# Reading a minibinder interface on a RES domain protein

A surface that mixes aromatic rings with charged groups poses a chemical problem. A binder has to shield the rings from water while leaving nearby charges either solvated or paired. The site considered here, on a RES domain-containing protein from Cytophagales, is such a surface, and much of it is built from loops.

Target sequence: MEVYRIVFEKFADKLYAPGFSGRWNFDGEFVIYAAASRSLASMENMVHKMGQGILGTRFTVMVLHFPDSTAIKTITTQNLPTNWKLASSYAETQPLGSAWYHAQETLLLKVPSAVVPTEYNYVINARYPDFPQVQIKSRETFAYDYRFVAMDKELGLTKKGKI

Starting minibinder, 88 residues: QDFDLYAVILAEDGDYPVKAFLQDESPSAEPVMSVKLLKKGSYAENEKRLEKAVEKAKEKGIDEIEKLFEMALHHAYTDPDFSLDALQ

Co-folded model of the target and the binder:
């Protein structure tokens, strides 16, 4: 199976897990986020960076490959509070991912996307024993369509004191 | 030239300490290096603070910290859930 991670081009030389917190992990937990498709990866990257004037930057799509036998734990929306997509709901989602990470149960945690809830992201445990076997199948140059870059700049200009 | 280190960005009143740790240590351990990102600092101001910390690390023979701190700076300014001002 393949999953997709978009990074700044300068960080595409390997898979880095710097220990930053996210929706499904606390600080000091070494995970890597990827999306089920290139389009979802581009939307996930956009929502984190929109309004900062940086969507015109060169990005790289890292295509990651896993054997079909790869163990995956799945979290579904049925087991989440209704508001789980809000940033304030990290108190609900972080403990679930942290428990999976520390249990060392599977290499992958399949989670619903907060951006497209019927689609999935994957959290990769960089401390899982089989992690060194993760293959970077390819690195693809990625740039946003100029209309998204223009919207990013326009949104940044409407933020008082931040432009 | 894999990192033996990782970095954590902490959220504290008005500022963000970035602390580097050995790969096998928890964030509760003593950091090997620390630098404070100023919440109201511009990207350029905080970049200079990180560059000074990197210079000190290189003087101590810790050469691998530069990419970690660069990633921390980019994370702090590109994640809207962090409190650093991107526009100063």
């Amino acid at each position: 199976m393949e999953v997709y991670r978009i990074v700044f081009e300068k960080f595409a030389d390997k898979l880095y897990a710097p220990g930053f917190s996210g929706r499904w992990n606390f600080d000091g937990e070494f995970v890597i986020y990827a999306a089920a498709s290139r389009s979802l990866a581009s939307m996930e990257n956009m929502v984190h960076k929109m309004g900062q004037g940086i969507l015109g930057t060169r990005f790289t799509v890292m295509v990651l490959h896993f054997p079909d036998s790869t163990a995956i734990k799945t979290i579904t929306t049925q087991n989440l509070p209704t508001n789980w997509k809000l940033a304030s709901s990290y108190a609900e989602t972080q403990p679930l991912g942290s428990a999976w990470y520390h249990a060392q149960e599977t290499l992958l945690l399949k989670v619903p996307s907060a951006v497209v809830p019927t689609e999935y992201n994957y959290v990769i445990n960089a401390r899982y024993p089989d992690f060194p076997q993760v293959q970077i199948k390819s690195r693809e140059t990625f740039a946003y369509d100029y209309r998204f870059v223009a919207m990013d700049k326009e949104l940044g200009l409407t933020k008082k004191g931040k432009i | 030239q894999d990192f033996d280190l990782y970095a954590v960005i902490l959220a504290e009143d008005g500022d963000y300490p970035v602390k580097a740790f050995l790969q096998d240590e928890s964030p509760s351990a003593e950091p090997v290096m620390s630098v404070k990102l100023l919440k109201k600092g511009s990207y350029a101001e905080n970049e200079k603070r990180l560059e000074k910390a990197v210079e000190k690390a290189k003087e101590k023979g810790i050469d691998e910290i530069e990419k970690l701190f660069e990633m921390a700076l980019h994370h702090a300014y590109t994640d809207p859930d962090f409190s650093l001002d991107a526009l100063q």

All structures and binding changes here come from computational prediction, with none measured in the lab. Each variant is compared with the parent sequence, meaning the best design up to that point.

## The second helix and first strand

Leu68 to Ala, in the binder's second helix, is predicted to impair binding severely. Leucine rests against the target's Pro18, and with alanine the binder cannot be placed reliably. Trimming the side chain to a methyl group may remove nonpolar contact or loosen the helix's own packing. Leu68 stays.

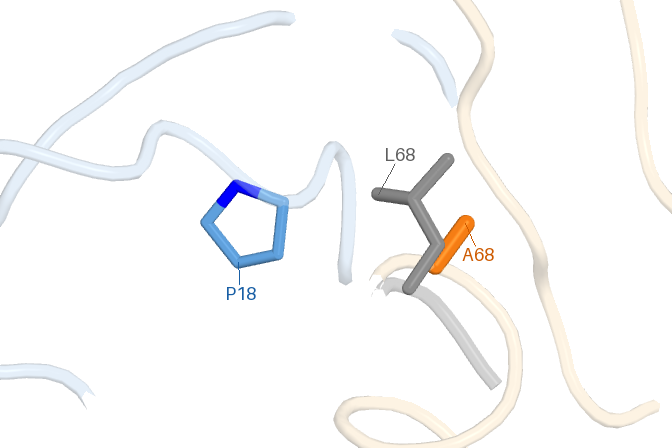
Leu68 to Ala near the target's Pro18, with the old side chain in gray, the new one in orange and target residues in blue. Each close-up shows one of several predicted models, with close polar atoms joined by dashes; some don't hold up in repeat predictions, and the text doesn't count them.

Glu70 to Trp, in the same helix, is predicted to impair binding. Glutamate forms a salt bridge with the target's Lys10 and lies against its Phe11, whereas the variant has no dependable binding position. Tryptophan offers more surface but cannot supply a countercharge, which plausibly explains the loss. The parent sequence is unchanged.

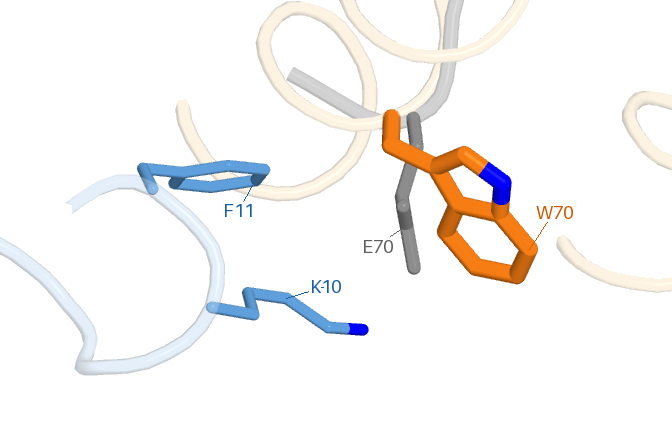
Glu70 to Trp beside the target's Lys10 and Phe11.

Tyr6 to Leu in the first strand, together with His75 to Ile in the second helix, is predicted to impair binding greatly. In the parent sequence, Tyr6 meets the target's Phe30 and His75 meets its Phe20. Both binder rings become aliphatic groups, and no trustworthy complex emerges. Either substitution could be responsible, and neither is kept.

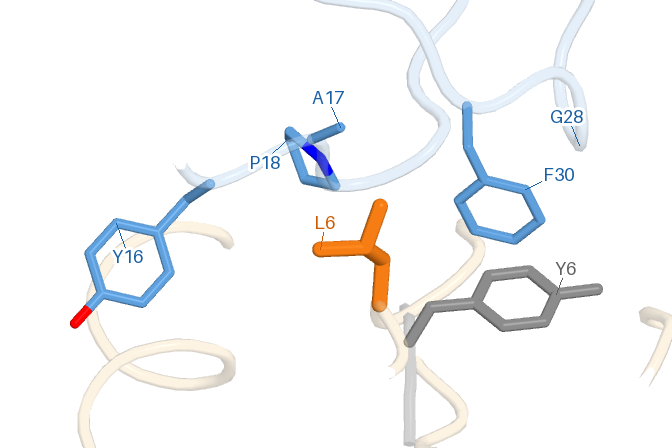
Tyr6 to Leu near the target's Tyr16, Pro18 and Phe30.

With Tyr6 to Phe alone, predicted binding is essentially unchanged. Phenylalanine preserves the contact with the target's Phe30 and also reaches its Gly28. The tyrosine hydroxyl therefore seems dispensable, although this does not prove that the ring is required. The parent sequence keeps Tyr6.

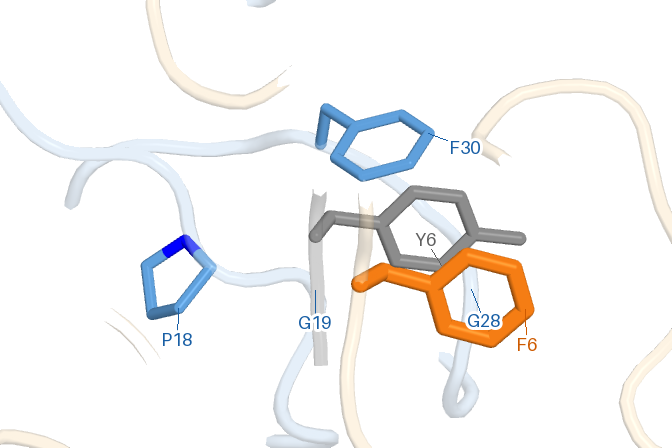
Tyr6 to Phe near the target's Gly28 and Phe30.

## The binder's loops

Pro80 to Ile, in the loop after the second helix, is predicted to improve binding. Proline sits against the target's His48, while isoleucine nestles among its Tyr33, Ala34, Glu44 and Asn121. A branched hydrocarbon probably fills this recess well, and removing proline also frees the backbone.

The whole binder settles differently. Its Tyr43 now touches the target's Ile54 and makes a backbone hydrogen bond with Gln52, and its His75 hydrogen bonds to the backbone of the target's Ser21. Meanwhile, the binder's Tyr6, Ala7 and Gln23 lose interactions with the target's Phe30, Pro18 and Arg127, respectively. The gain may thus reflect the new arrangement as well as the local fit. This variant becomes the parent sequence.

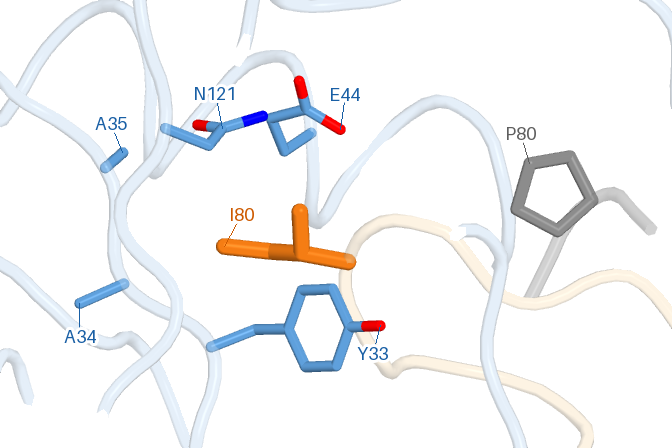
Pro80 to Ile among the target's Tyr33, Ala34, Ala35, Glu44 and Asn121, with the old binder laid onto the new pose.

Next door, Asp79 to Leu is predicted to impair binding sharply. Aspartate pairs with the target's Arg5, and its backbone hydrogen bonds to the target's His48. With leucine, the binder's placement becomes uncertain. Losing the charge pair is a likely cause, a reminder that adjacent loop positions can need opposite chemistry. Asp79 is retained.

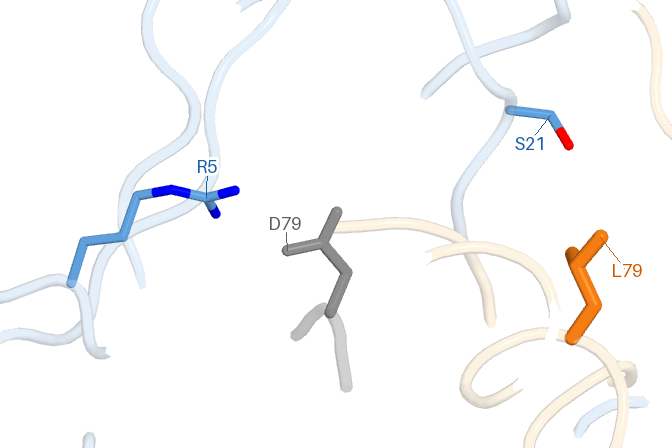
Asp79 to Leu near the target's Arg5 and Ser21, with the variant laid onto the earlier design's pose.

Gln23 to Pro, in a different binder loop, is predicted to improve binding. Neither residue makes lasting contact with the target in the current arrangement, so contacts do not explain the result. Proline might steady the loop by restricting its backbone. Pro23 joins the parent sequence.

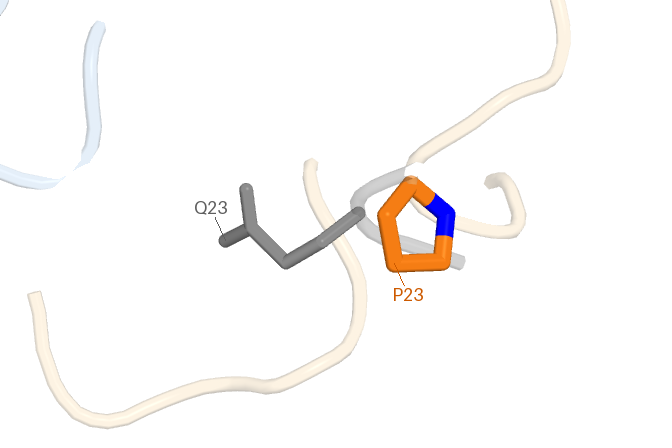
Gln23 to Pro, with no target residue close enough to be drawn.

## Around the target's Phe11 and Tyr16

His74 to Asn, in the second helix, is predicted to impair binding. Histidine lies against the target's Val7, Phe8 and Phe11. Asparagine keeps both phenylalanines but no longer reaches Val7. Its smaller amide probably covers this nonpolar patch less fully than a flat ring does, and His74 remains.

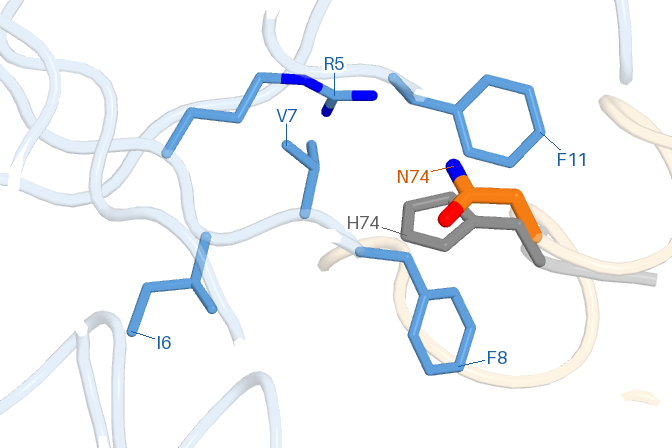
His74 to Asn near the target's Val7, Phe8 and Phe11.

Met71 to Ala in the second helix, combined with Ser83 to Asp in the following loop, is predicted to improve binding. Alanine keeps methionine's contacts with the target's Phe11 and Pro18 but gives up Tyr16. The binder's Phe3 now settles against the target's Tyr16 and Pro18, perhaps using space that methionine has vacated. Aspartate preserves serine's backbone hydrogen bond to the target's Tyr90 and adds contact with its Ala87.

Elsewhere, the binder's Lys67 gains a hydrogen bond to the backbone of the target's Lys10, while the binder's Tyr43 and Thr78 lose contact with the target's Gln52 and Lys49, respectively. Neither substitution can take sole credit, and both enter the parent sequence.

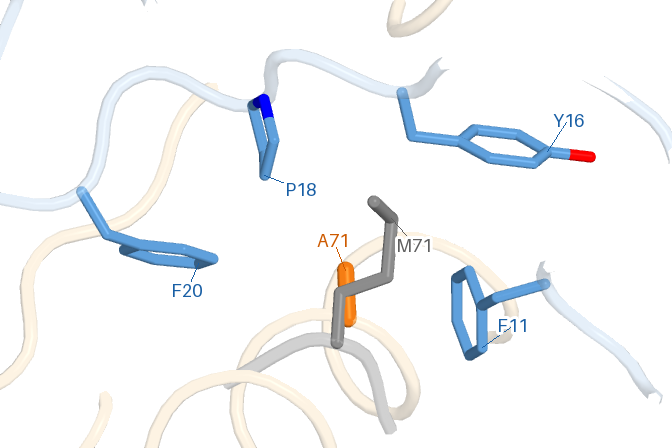
Met71 to Ala near the target's Phe11, Tyr16, Pro18 and Phe20.

Phe3 to Gly, in the binder's N-terminal loop, is predicted to impair binding substantially. Glycine holds none of the ring's contacts with the target's Tyr16 and Pro18, and the salt bridge from the binder's Asp2 to the target's Lys14 also disappears. The ring appears to anchor this end of the chain, so Phe3 stays.

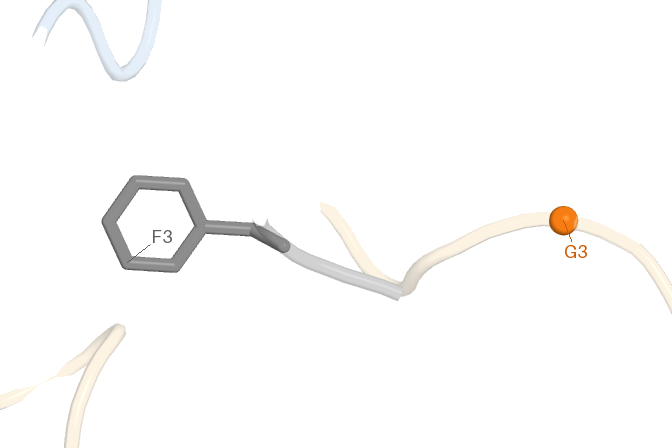
Phe3 to Gly, with the old binder laid onto the new pose and no target residue close enough to be drawn.

## Around the target's His48 and Ala87

Asp83 to Glu lengthens a loop side chain by one methylene and is predicted to impair binding markedly. Glutamate retains the interactions with the target's Ala87 and Tyr90 and adds its His48, and the binder's Thr78 regains the target's Lys49. However, the binder's His74 loses a hydrogen bond to the backbone of the target's Phe8. The longer side chain may nudge the helix out of position, though the contacts hardly account for so large an effect. Asp83 is kept.

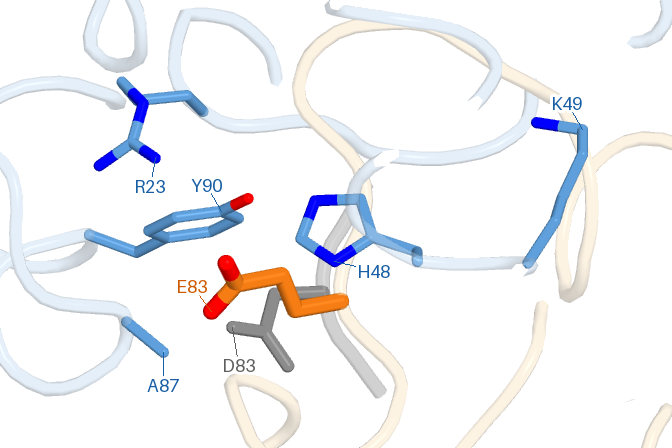
Asp83 to Glu near the target's His48, Ala87 and Tyr90.

Thr78 to Asn at the end of the second helix, with Asp85 to Gln in the loop beyond, is predicted to impair binding heavily. Threonine only grazes the target's Ile6, Phe8, Asn45 and His48, whereas asparagine leans on its Lys49. Binder position 85 brushes the target's Ala87 with either side chain. The hydrogen bond from the binder's His74 to the target's Phe8 is again lost, which may contribute, but the cause cannot be assigned to one substitution. Both are dropped.

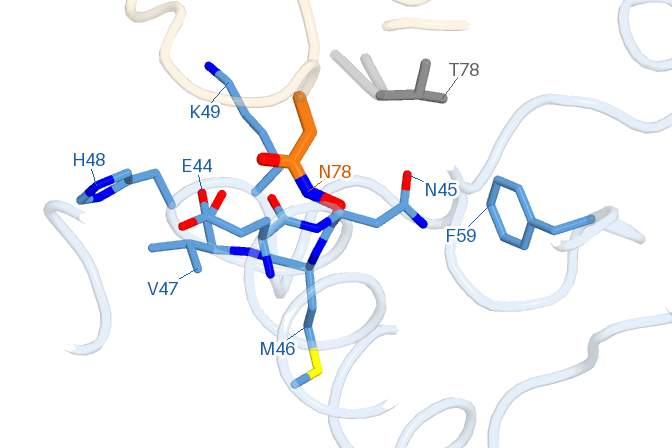
Thr78 to Asn near the target's Asn45, His48 and Lys49.

Pairing Leu68 to Met with Tyr77 to Phe, both in the second helix, is predicted to impair binding severely. Leu68 now only skims the target's Pro18 and Phe20, as Tyr77 does its Asn45 and His48, yet the variant yields no reliable complex. Such light contacts explain little, and either residue might instead support the binder's own structure. The parent sequence stands.

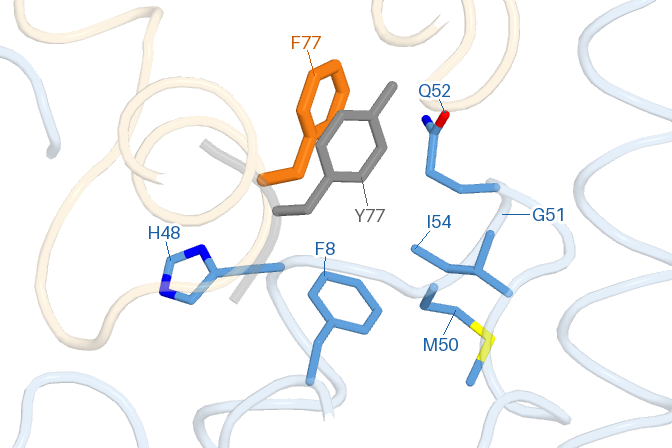
Tyr77 to Phe near the target's Phe8, His48 and Ile54.

Leu84 to Lys, in the C-terminal loop, is predicted to impair binding greatly. Leucine has no persistent partner on the target, but with lysine the binder finds no convincing placement. No lost contact accounts for this, though a charge could disturb nonpolar packing that shapes the loop. Leu84 is retained.

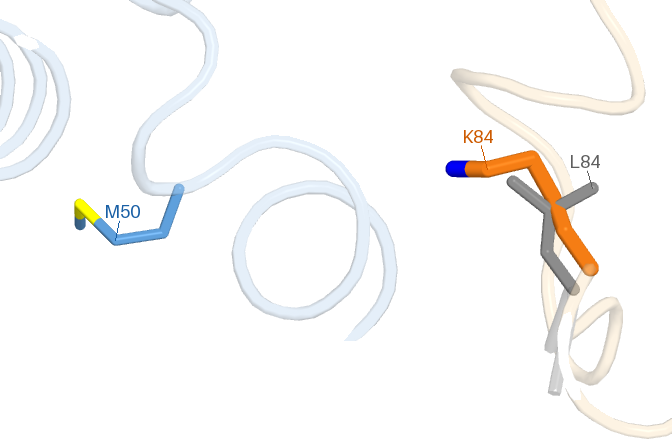
Leu84 to Lys near the target's Met50.

## Around the target's Tyr33 and Phe20

Lys67 to Leu in the second helix, alongside Ile80 to Glu in the loop, is predicted to impair binding sharply. Lysine lies along the target's Phe11 and Tyr16 and hydrogen bonds to the backbone of its Lys10, which leucine's side chain cannot do. Glutamate would bring a negative charge into the recess that isoleucine fills, beside the target's Glu44. Either could explain why the variant cannot be positioned with confidence, and neither is carried forward.

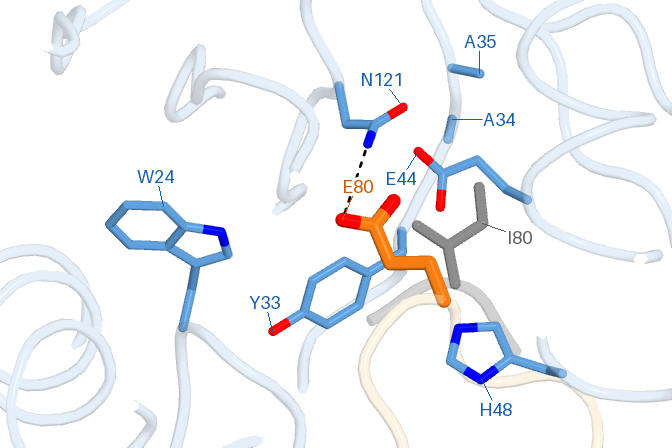
Ile80 to Glu near the target's Tyr33, Ala34, Ala35, Glu44 and Asn121.

Phe82 to Met, in the same loop, is predicted to impair binding strongly. Phenylalanine rests on the target's Ser21, and its backbone hydrogen bonds to the target's His48. Methionine touches Ser21 and Gly22 but lacks that bond. The binder's His74 and His75 also lose their hydrogen bonds to the target's backbone, and its Lys67 leaves the target's Phe11, although His75 picks up the target's Pro18. The rigid ring seems to brace both loop and helix, and it stays.

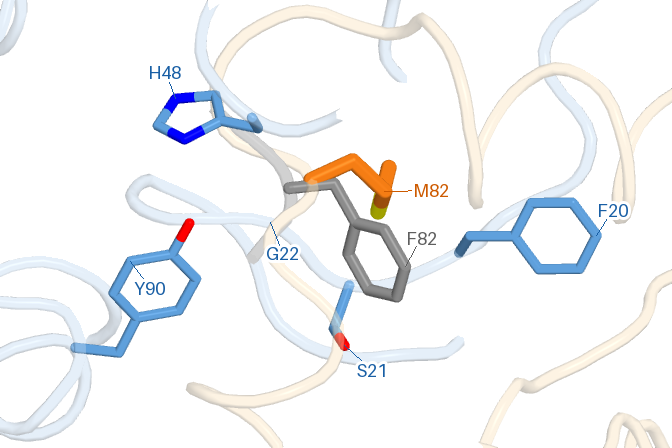
Phe82 to Met near the target's Ser21, Gly22 and His48.

Ile9 to Leu, in the first strand, is predicted to impair binding substantially. Isoleucine sits firmly against the target's Phe20, which leucine scarcely reaches. The salt bridge from the binder's Glu70 to the target's Lys10 is lost too, as is the contact between the binder's Phe82 and the target's Ser21. Since these side chains are isomers, shape is the likely issue, and isoleucine's branching near the backbone also suits a strand. Ile9 remains.

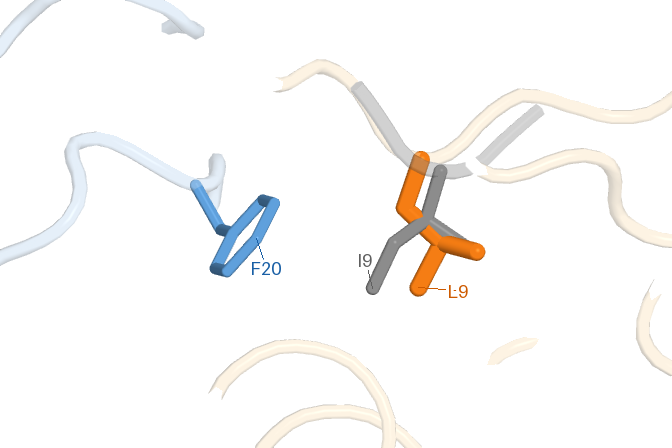
Ile9 to Leu beside the target's Phe20.

## What this target wants from a binder

The best design carries Gln23 to Pro, Met71 to Ala, Pro80 to Ile and Ser83 to Asp. Its interface is modelled with confidence, and it is predicted to bind far better than the starting design.

Final sequence: QDFDLYAVILAEDGDYPVKAFLPDESPSAEPVMSVKLLKKGSYAENEKRLEKAVEKAKEKGIDEIEKLFEAALHHAYTDIDFDLDALQ

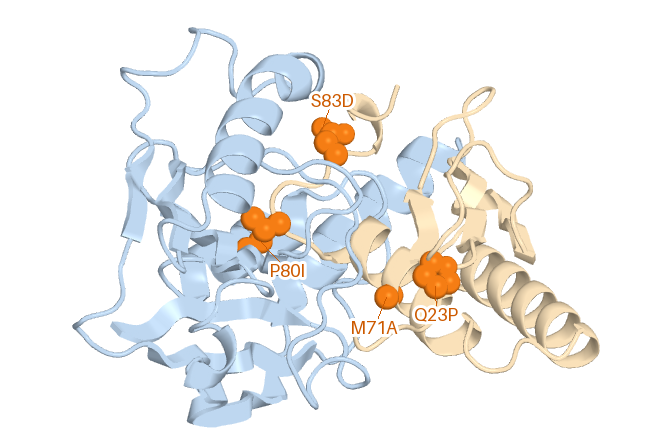
The whole final complex, with the target in pale blue, the binder in pale orange and side chains that differ from the start as orange spheres.

The predictions favor well-fitted cover for the target's exposed rings. The binder's Phe3 covers the target's Tyr16 and Pro18, its His74 covers Phe8 and Phe11, and its Ile9 and His75 meet Phe20. A small residue at binder position 71 suits this arrangement, though it is tested only together with Asp83. The binder's Pro23 is favored without touching the target.

In the C-terminal loop, the predictions favor a branched nonpolar residue at binder position 80, beside the target's Tyr33, an aromatic ring at 82 and a short side chain at 83. Acidic residues at binder positions 70 and 79 pair with the target's Lys10 and Arg5. The binder's Asp81, never varied, engages the target's Arg23 and Trp24 despite lying close to the like charge of its Glu44.

The predictions argue against replacing those paired charges with nonpolar groups, shrinking the binder's Leu68 or putting lysine at its position 84. They also discourage assuming that a conservative substitution is safe, since Ile9 to Leu and Asp83 to Glu each preserve the chemistry yet are predicted to impair binding greatly.